# Antibody Fv mutants against a Bacillota DUF3846 domain-containing protein

The target is a DUF3846 domain-containing protein from Bacillota: MGKIKVVIKKIGRNPIVTIIEDDLKTAQRIVKGRIEIVSVANGIDMIVNEEGKLNGSEPNFYIAQNGYTDLIFGDVLFTGVDYEEGTQISLTDGQIQYVLDWLNNCRKPKGDEQGEEFIRYYIDI

The starting Fv, with heavy (HC) and light (LC) chains each numbered sequentially, is: VH: QVQLQESGAGLVKPSETLSLTCGVAGGLGGFRRLSWIRQPPGKGLEWIGEINRFRYAFYNPSLKSRVTISVDTSKSQFSLKLSSVTAADTAVYYCARYDVVESTDGALVYWGQGTLVTVSS VL: DIQMTQSPSILSASVGDRVTITCRASQSGMLIVAWYQQKPGKAPTLVIYDAKYLASGVPSRFSGTESGTEFTLTISSLQPDDFATYYCQQRNGHFLTFGQGTKLEIK

A model of the two together, with the target as the first chain:
Amino acid sequence: MGKIKVVIKKIGRNPIVTIIEDDLKTAQRIVKGRIEIVSVANGIDMIVNEEGKLNGSEPNFYIAQNGYTDLIFGDVLFTGVDYEEGTQISLTDGQIQYVLDWLNNCRKPKGDEQGEEFIRYYIDI
Amino acid sequence: QVQLQESGAGLVKPSETLSLTCGVAGGLGGFRRLSWIRQPPGKGLEWIGEINRFRYAFYNPSLKSRVTISVDTSKSQFSLKLSSVTAADTAVYYCARYDVVESTDGALVYWGQGTLVTVSS
Amino acid sequence: DIQMTQSPSILSASVGDRVTITCRASQSGMLIVAWYQQKPGKAPTLVIYDAKYLASGVPSRFSGTESGTEFTLTISSLQPDDFATYYCQQRNGHFLTFGQGTKLEIK
Repeated sequence: MGKIKVVIKKIGRNPIVTIIEDDLKTAQRIVKGRIEIVSVANGIDMIVNEEGKLNGSEPNFYIAQNGYTDLIFGDVLFTGVDYEEGTQISLTDGQIQYVLDWLNNCRKPKGDEQGEEFIRYYIDI
Repeated sequence: QVQLQESGAGLVKPSETLSLTCGVAGGLGGFRRLSWIRQPPGKGLEWIGEINRFRYAFYNPSLKSRVTISVDTSKSQFSLKLSSVTAADTAVYYCARYDVVESTDGALVYWGQGTLVTVSS
Repeated sequence: DIQMTQSPSILSASVGDRVTITCRASQSGMLIVAWYQQKPGKAPTLVIYDAKYLASGVPSRFSGTESGTEFTLTISSLQPDDFATYYCQQRNGHFLTFGQGTKLEIK
């Protein structure tokens, strides 16, 4: 059980750089529920609440990936990724700066968006 | 209710490409990940890979050089291609997916019935 | 990648017995663990998710535990319908691995 350096972005707050335990319980506590892992960039993952659109969580920020735009609900956690081992690892200092800049450039929600409007259902199939 | 159905040739010659599709009918909610799993006769389950809702695909390292998983938006189905097959690739192939509506972390809830693919001369 | 070492490979037991199947992950991490039951000629079906929660329709005689990198599936009083092959599965990030399987046979 190790520790990893991550970025946490809470709703309405500036992102913070911190060290957390590398285990499921800690990730679930941070996002306040079951987790979903979303690739942000090469070597960088974002961990979100898999039910954030359904459980009344508030919107946090918009993302755009591979031509798809989505609204992220709830608090999120950013980690590094070791693709050889398939594990979450510490962000490097360069990756932390990338995440902070990326978050600074994300479109902010107005705060009245509804989670149901952003549930994807076979749209891409 | 969600139904998954594998289809494709049941017999493939060595060195050729195994190609399967998984049709998704009557789905509820969005999909998070769509996975392929195989099982050689009399042996255990082996994860082949999956594709997520953003079209990123991730593969079992032992198969990565030979595998492609993709989604056909126009036909609401996803596919598996496995190149350069040998007799060792003979298996029952399953498609499976996670349930977005039920909170089942990392668990494959919906499975197809499986299709046997035999690699033989 | 993270390996799941499942034991035993074959387990012989009688109706009414308490049985335990174990999986050990090769390393720690954000491991999400599930257990599946598979009967001959059929696709696997989910029994336990997130290491300890029963899937829909699964009898309460099934239970799961986790301790560090060790995960167990227990059947408290074996019934005839429970003779099958069981697999553990972990997800860490984007990758899944299955244990080798345990064939639960009537003694």

All structures and outcomes here are computed predictions, untested by experiment.

## HC Asp105→Gly and LC Asn92→Asp

Does predicted binding go down after HC Asp105→Gly and LC Asn92→Asp? Yes, sharply, so the starting design remains the reference, the best design so far.

In the reference, HC Asp105 in CDR-H3 forms a salt bridge with target Arg34 but lies near the like-charged Glu50, while LC Asn92 in CDR-L3 rests against target Thr87. The mutant cannot be placed reliably on the target, so its contacts offer no explanation.

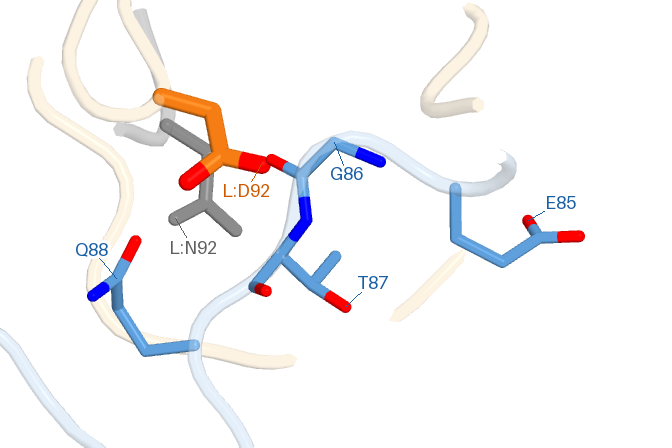
LC Asn92→Asp, overlaid on the reference pose, with the old side chain gray, the new one orange and target Glu85, Gly86, Thr87 and Gln88 blue. Throughout, dashed lines are the polar contacts of just the one model drawn; some don't hold up in repeat predictions, and the text doesn't count them.

## LC Phe95→Leu

Would LC Phe95→Leu help or hurt the modelled interaction? Neither, really, and the reference stands.

The CDR-L3 phenylalanine lies against Tyr83 and Gly86 of the target, and leucine keeps only Gly86. A smaller hydrophobic side chain appears to suffice.

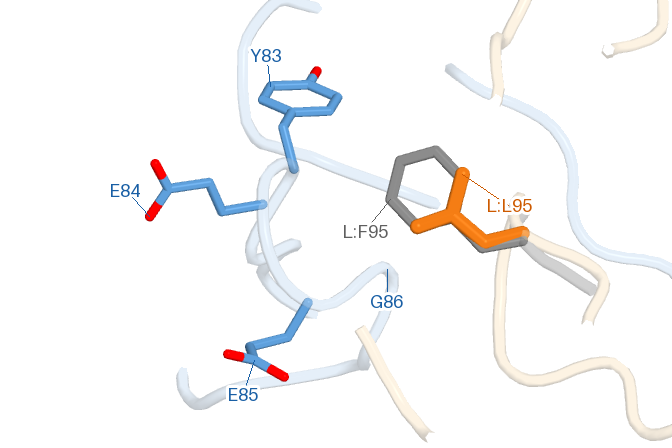
LC Phe95→Leu beside target Tyr83, Glu84, Glu85 and Gly86.

## HC Arg53→Gln

Is the binder expected to attach better after HC Arg53→Gln? No, about as before, so arginine stays.

This CDR-H2 position trades salt bridges with target Glu36 and Asp70 for a hydrogen bond to Asp70. New contacts from HC Tyr98 and HC Thr104 to target Glu50 may offset the lost charge pairing.

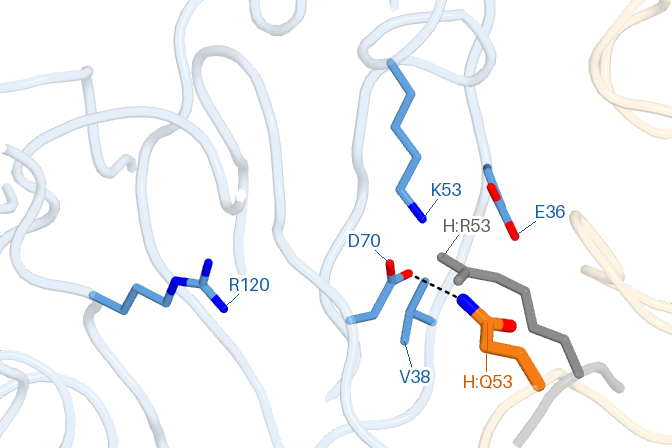
HC Arg53→Gln near target Glu36, Lys53 and Asp70.

## HC Asp105→Gly

Does predicted binding fall with HC Asp105→Gly alone? No, it rises instead, and this mutant becomes the reference.

Glycine gives up the salt bridge to target Arg34, but its backbone hydrogen-bonds to Glu50, and HC Ser103 gains a hydrogen bond to target Glu51. Removing a negative charge beside this acidic loop probably outweighs the lost bridge. The result also implicates LC Asn92→Asp in the earlier double mutant's decline.

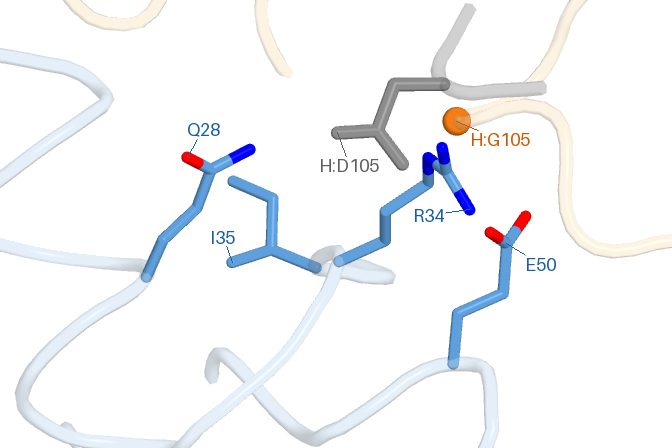
HC Asp105→Gly near target Arg34, Ile35 and Glu50.

## HC Arg32→Lys

Would HC Arg32→Lys strengthen or weaken the computed interaction? Neither to speak of, and the reference is unchanged.

Like arginine, lysine at this CDR-H1 position lies against target Glu36 and pairs with its charge. It also forms a salt bridge with target Glu50, which brings no evident benefit.

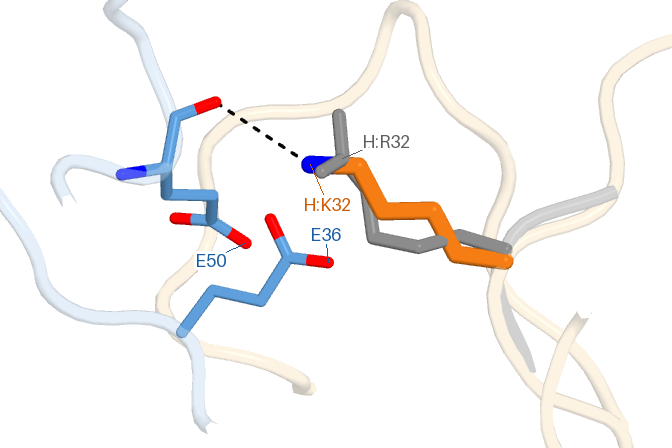
HC Arg32→Lys with target Glu36 and Glu50.

## LC Gln27→Ile

Is the binder predicted to hold on better with LC Gln27→Ile? No, much as before, so glutamine remains.

The CDR-L1 glutamine only grazes target Glu85 and Thr87, whereas isoleucine settles against Thr87. This added packing seems too peripheral to matter.

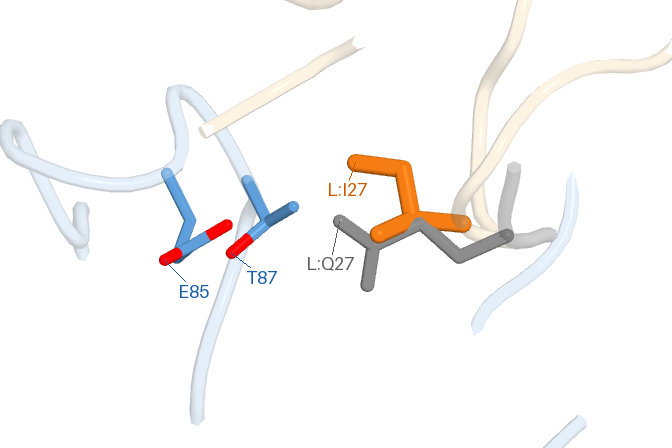
LC Gln27→Ile beside target Glu85 and Thr87.

## HC Arg33→Tyr and HC Arg53→Gln

Does modelled binding drop after HC Arg33→Tyr and HC Arg53→Gln? Yes, a long way, and neither is kept.

HC Arg33 in CDR-H1 hydrogen-bonds to the backbone of Ile37 in a target strand, and HC Arg53 pairs with target Glu36 and Asp70. Neither replacement holds a steady contact, and HC Phe54 loses its contacts with target Asn66, Tyr68 and Asp70. Since HC Arg53→Gln alone is neutral in the starting design, suspicion falls on HC Arg33→Tyr or on losing both arginines together.

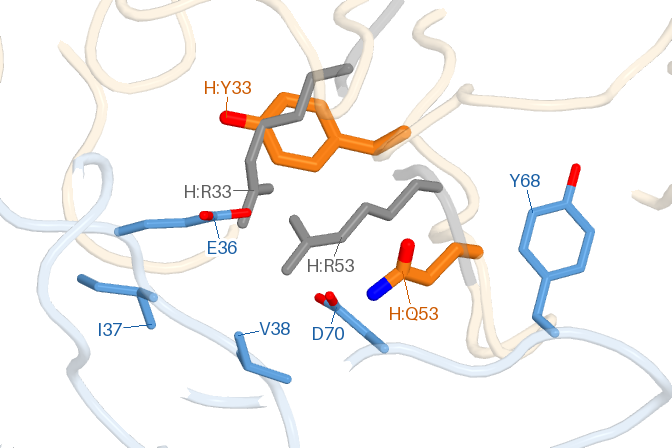
HC Arg33→Tyr and HC Arg53→Gln near target Glu36, Ile37, Tyr68 and Asp70.

## HC Arg32→Thr and LC Leu31→Lys

Would HC Arg32→Thr with LC Leu31→Lys help or hurt predicted binding? Neither, really, so the reference holds.

Threonine loses the arginine's packing and salt bridge with target Glu36. In CDR-L1, lysine merely brushes target Leu24, as leucine does. The bridge appears dispensable, although new contacts from HC Tyr56 to target Ser39 and Gln65 may compensate.

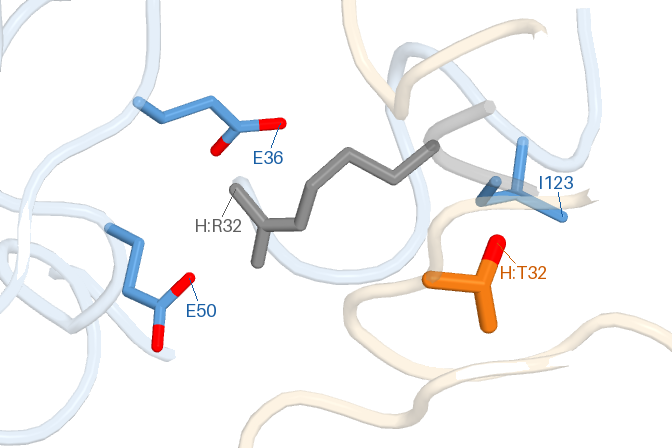
HC Arg32→Thr near target Glu36, Glu50 and Ile123.

## LC Met30→Trp and LC Tyr53→Trp

Is the binder expected to attach better after LC Met30→Trp and LC Tyr53→Trp? Yes, it is, and both mutations enter the reference.

LC Met30 in CDR-L1 sits against target Asp23, Ile47, Gln88 and the helical Leu24 and Ala27. Tryptophan keeps most of this packing, exchanges Ile47 for Ile35 and adds a hydrogen bond to target Asp22. In CDR-L2, LC Trp53 only skims target Arg34, which the tyrosine leans on. The contacts suggest LC Trp30 as the source of the gain, but this pair cannot separate the two effects.

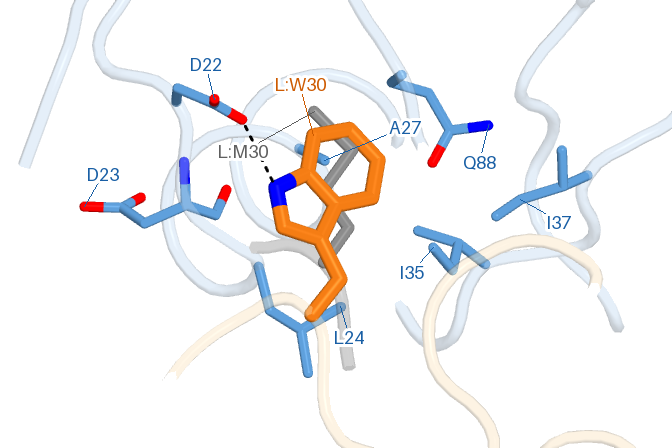
LC Met30→Trp among target Asp22, Asp23, Leu24, Ala27, Ile35 and Gln88.

## LC Ile32→Arg

Does computed binding go down after LC Ile32→Arg? No, it stays level, and isoleucine is retained.

The CDR-L1 isoleucine touches target Leu24, and the longer arginine also reaches Ile35. Its aliphatic stem probably stands in for isoleucine, while its charge finds no salt-bridge partner on the target.

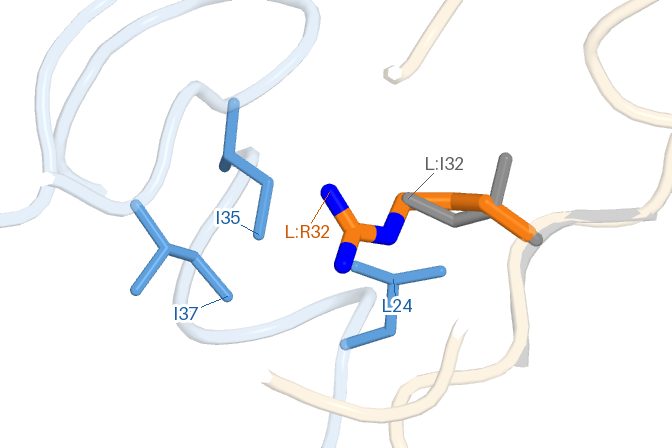
LC Ile32→Arg beside target Leu24, Ile35 and Ile37.

## LC Gly29→Lys

Would LC Gly29→Lys help or hurt the predicted interaction? It helps, and the mutant is the new reference.

Glycine at this CDR-L1 position makes no lasting contact. Lysine forms a salt bridge with target Asp22, lies along Thr87 and hydrogen-bonds to the backbone of Gln88. Its length and positive tip seem to suit a site where an acidic loop meets a strand, even though hydrogen bonds to target Gln65 and Glu85 are lost elsewhere.

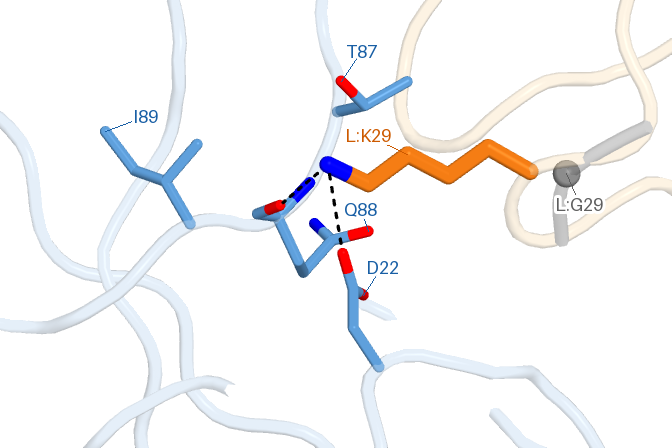
LC Gly29→Lys with target Asp22, Thr87 and Gln88.

## HC Phe54→Tyr

Is the binder predicted to attach better with HC Phe54→Tyr? No, less well, so phenylalanine stays.

This CDR-H2 ring nestles among target Val38, Val40, Ile63, Gln65, Tyr68 and Asp70, with a backbone hydrogen bond to Asn66. Tyrosine gains a hydrogen bond to Asp70 but loses the one to Asn66, along with the packing against Tyr68 and Asp70. Accommodating a hydroxyl may shift the ring in this largely hydrophobic site.

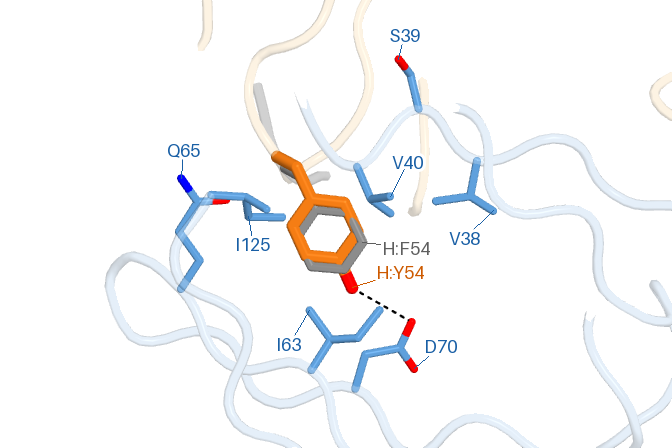
HC Phe54→Tyr among target Val38, Val40, Ile63, Gln65 and Asp70.

## LC Asp50→Thr and LC Phe95→Gly

Does predicted binding decline after LC Asp50→Thr and LC Phe95→Gly? Yes, steeply, and the reference stands.

LC Asp50 in CDR-L2 forms a salt bridge with target Arg34, and LC Phe95 now covers target Glu84, Glu85 and Gly86. Neither replacement stays in touch with the target. The lost charge pair, the lost packing or both could be responsible.

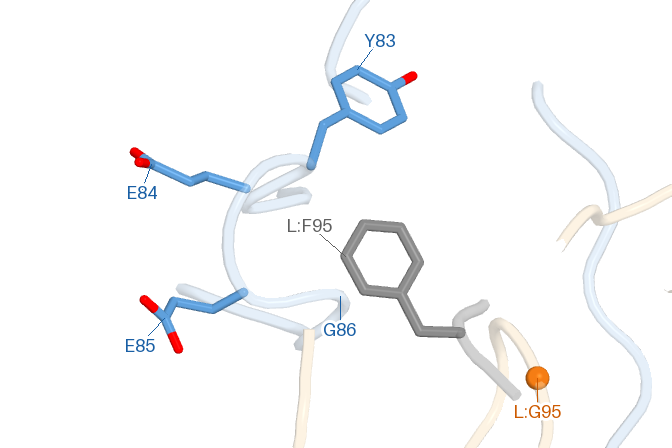
LC Phe95→Gly beside target Tyr83, Glu84, Glu85 and Gly86.

## HC Val100→Leu

Would HC Val100→Leu help or hurt modelled binding? It hurts, so valine remains.

The CDR-H3 valine scarcely reaches target Ile119, while leucine rests against Tyr122, also helical. The contacts do not explain the decline.

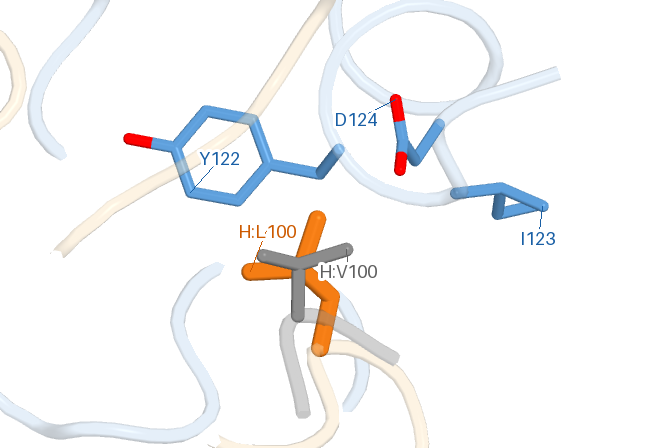
HC Val100→Leu near target Tyr122, Ile123 and Asp124.

## HC Tyr56→Arg

Is the binder expected to hold on better after HC Tyr56→Arg? No, less well, and the mutation is set aside.

Both side chains at this CDR-H2 position lie across Ser39, Val40 and Ala41 of a target strand, and arginine also reaches Gln65. However, HC Asn52 loses its hydrogen bond to the target Ser39 backbone, and HC Phe54 parts from target Val40. The flat tyrosine ring may help seat its neighbours in a way that flexible arginine does not.

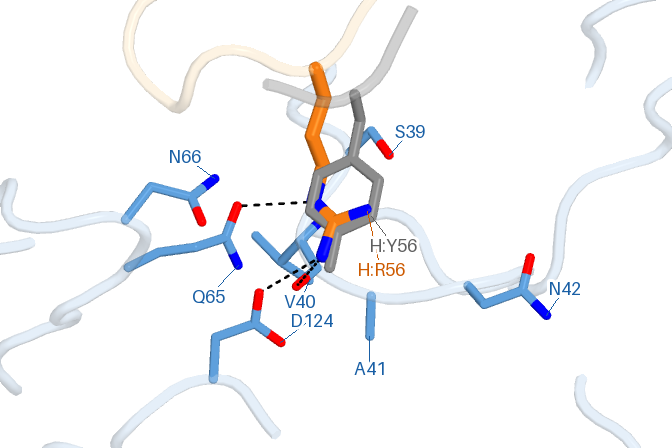
HC Tyr56→Arg along target Ser39, Val40, Ala41 and Gln65.

## LC Trp30→Phe

Does computed binding go down after LC Trp30→Phe? Yes, greatly, so tryptophan stays.

Phenylalanine still touches much of the same target surface and adds Leu24 and Ile37, but it loses Ile47 and the hydrogen bond to Asp22. An aromatic ring alone is apparently insufficient. Tryptophan offers a larger ring system and an NH donor, which both phenylalanine and the original methionine lack.

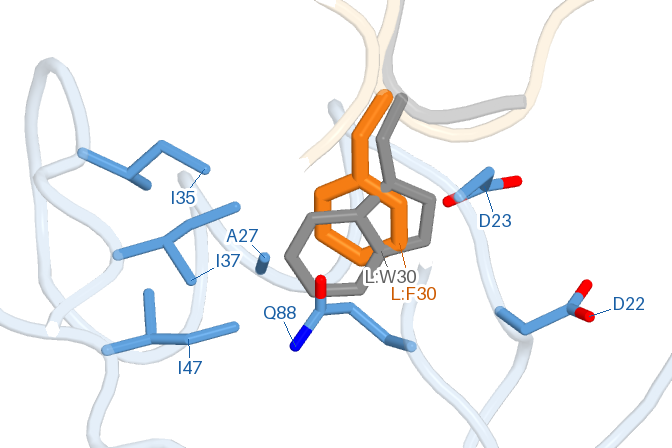
LC Trp30→Phe among target Asp22, Ala27, Ile35, Ile47 and Gln88.

## LC His94→Met

Would LC His94→Met help or hurt the predicted interaction? It hurts badly, and histidine is kept.

Methionine preserves this CDR-L3 position's packing with target Ile37 and Gly86, as well as the backbone hydrogen bond with Gly86. It loses histidine's packing and hydrogen bond with target Asp45. Leaving that carboxylate without its polar partner is a likely cost.

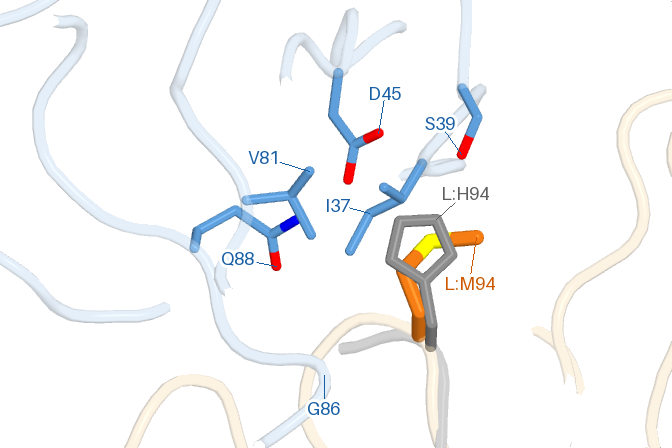
LC His94→Met near target Ile37, Asp45 and Gly86.

## What this target wants from a binder

The best design overall carries HC Asp105→Gly, LC Gly29→Lys, LC Met30→Trp and LC Tyr53→Trp. It is predicted to bind far better than the start, with a confidently modelled interface.

Its sequence is: VH: QVQLQESGAGLVKPSETLSLTCGVAGGLGGFRRLSWIRQPPGKGLEWIGEINRFRYAFYNPSLKSRVTISVDTSKSQFSLKLSSVTAADTAVYYCARYDVVESTGGALVYWGQGTLVTVSS VL: DIQMTQSPSILSASVGDRVTITCRASQSKWLIVAWYQQKPGKAPTLVIYDAKWLASGVPSRFSGTESGTEFTLTISSLQPDDFATYYCQQRNGHFLTFGQGTKLEIK

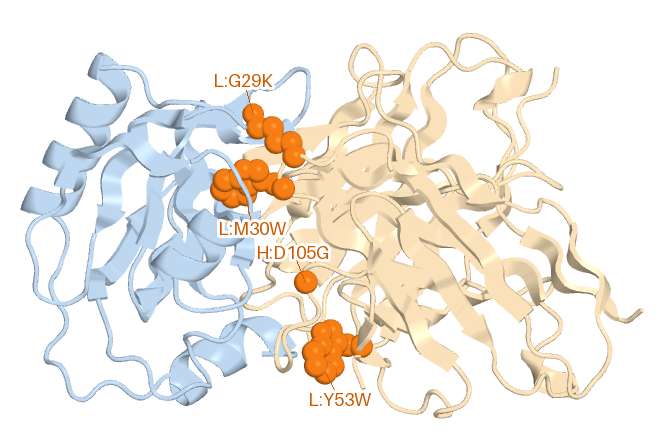
The whole final complex, with the target pale blue, the binder pale orange and the side chains that differ from the start as orange spheres.

On the light chain, the predictions favor hydrogen-bond donors facing the target's acids: a long, positive LC Lys29 and a broad LC Trp30 at Asp22, and a polar LC His94 at Asp45. They also favor keeping the acidic LC Asp50 against target Arg34 and a hydrophobic side chain at LC position 95, though these two are only ever removed together.

On the heavy chain, they favor a nonpolar HC Phe54 against target Val38, Val40 and Ile63, an aromatic HC Tyr56 along the strand at Ser39, and a small, uncharged HC Gly105 whose backbone meets target Glu50. HC Arg32 and HC Arg53 each tolerate the replacements tried, provided HC Arg33 remains.

The predictions disfavor acids at HC position 105 and probably LC position 92, tyrosine at HC position 54, arginine at HC position 56 and leucine at HC position 100. They weigh heavily against replacing LC Trp30 or LC His94 with the nonpolar side chains tried, which keep much of the packing but lose the hydrogen bond to a target aspartate.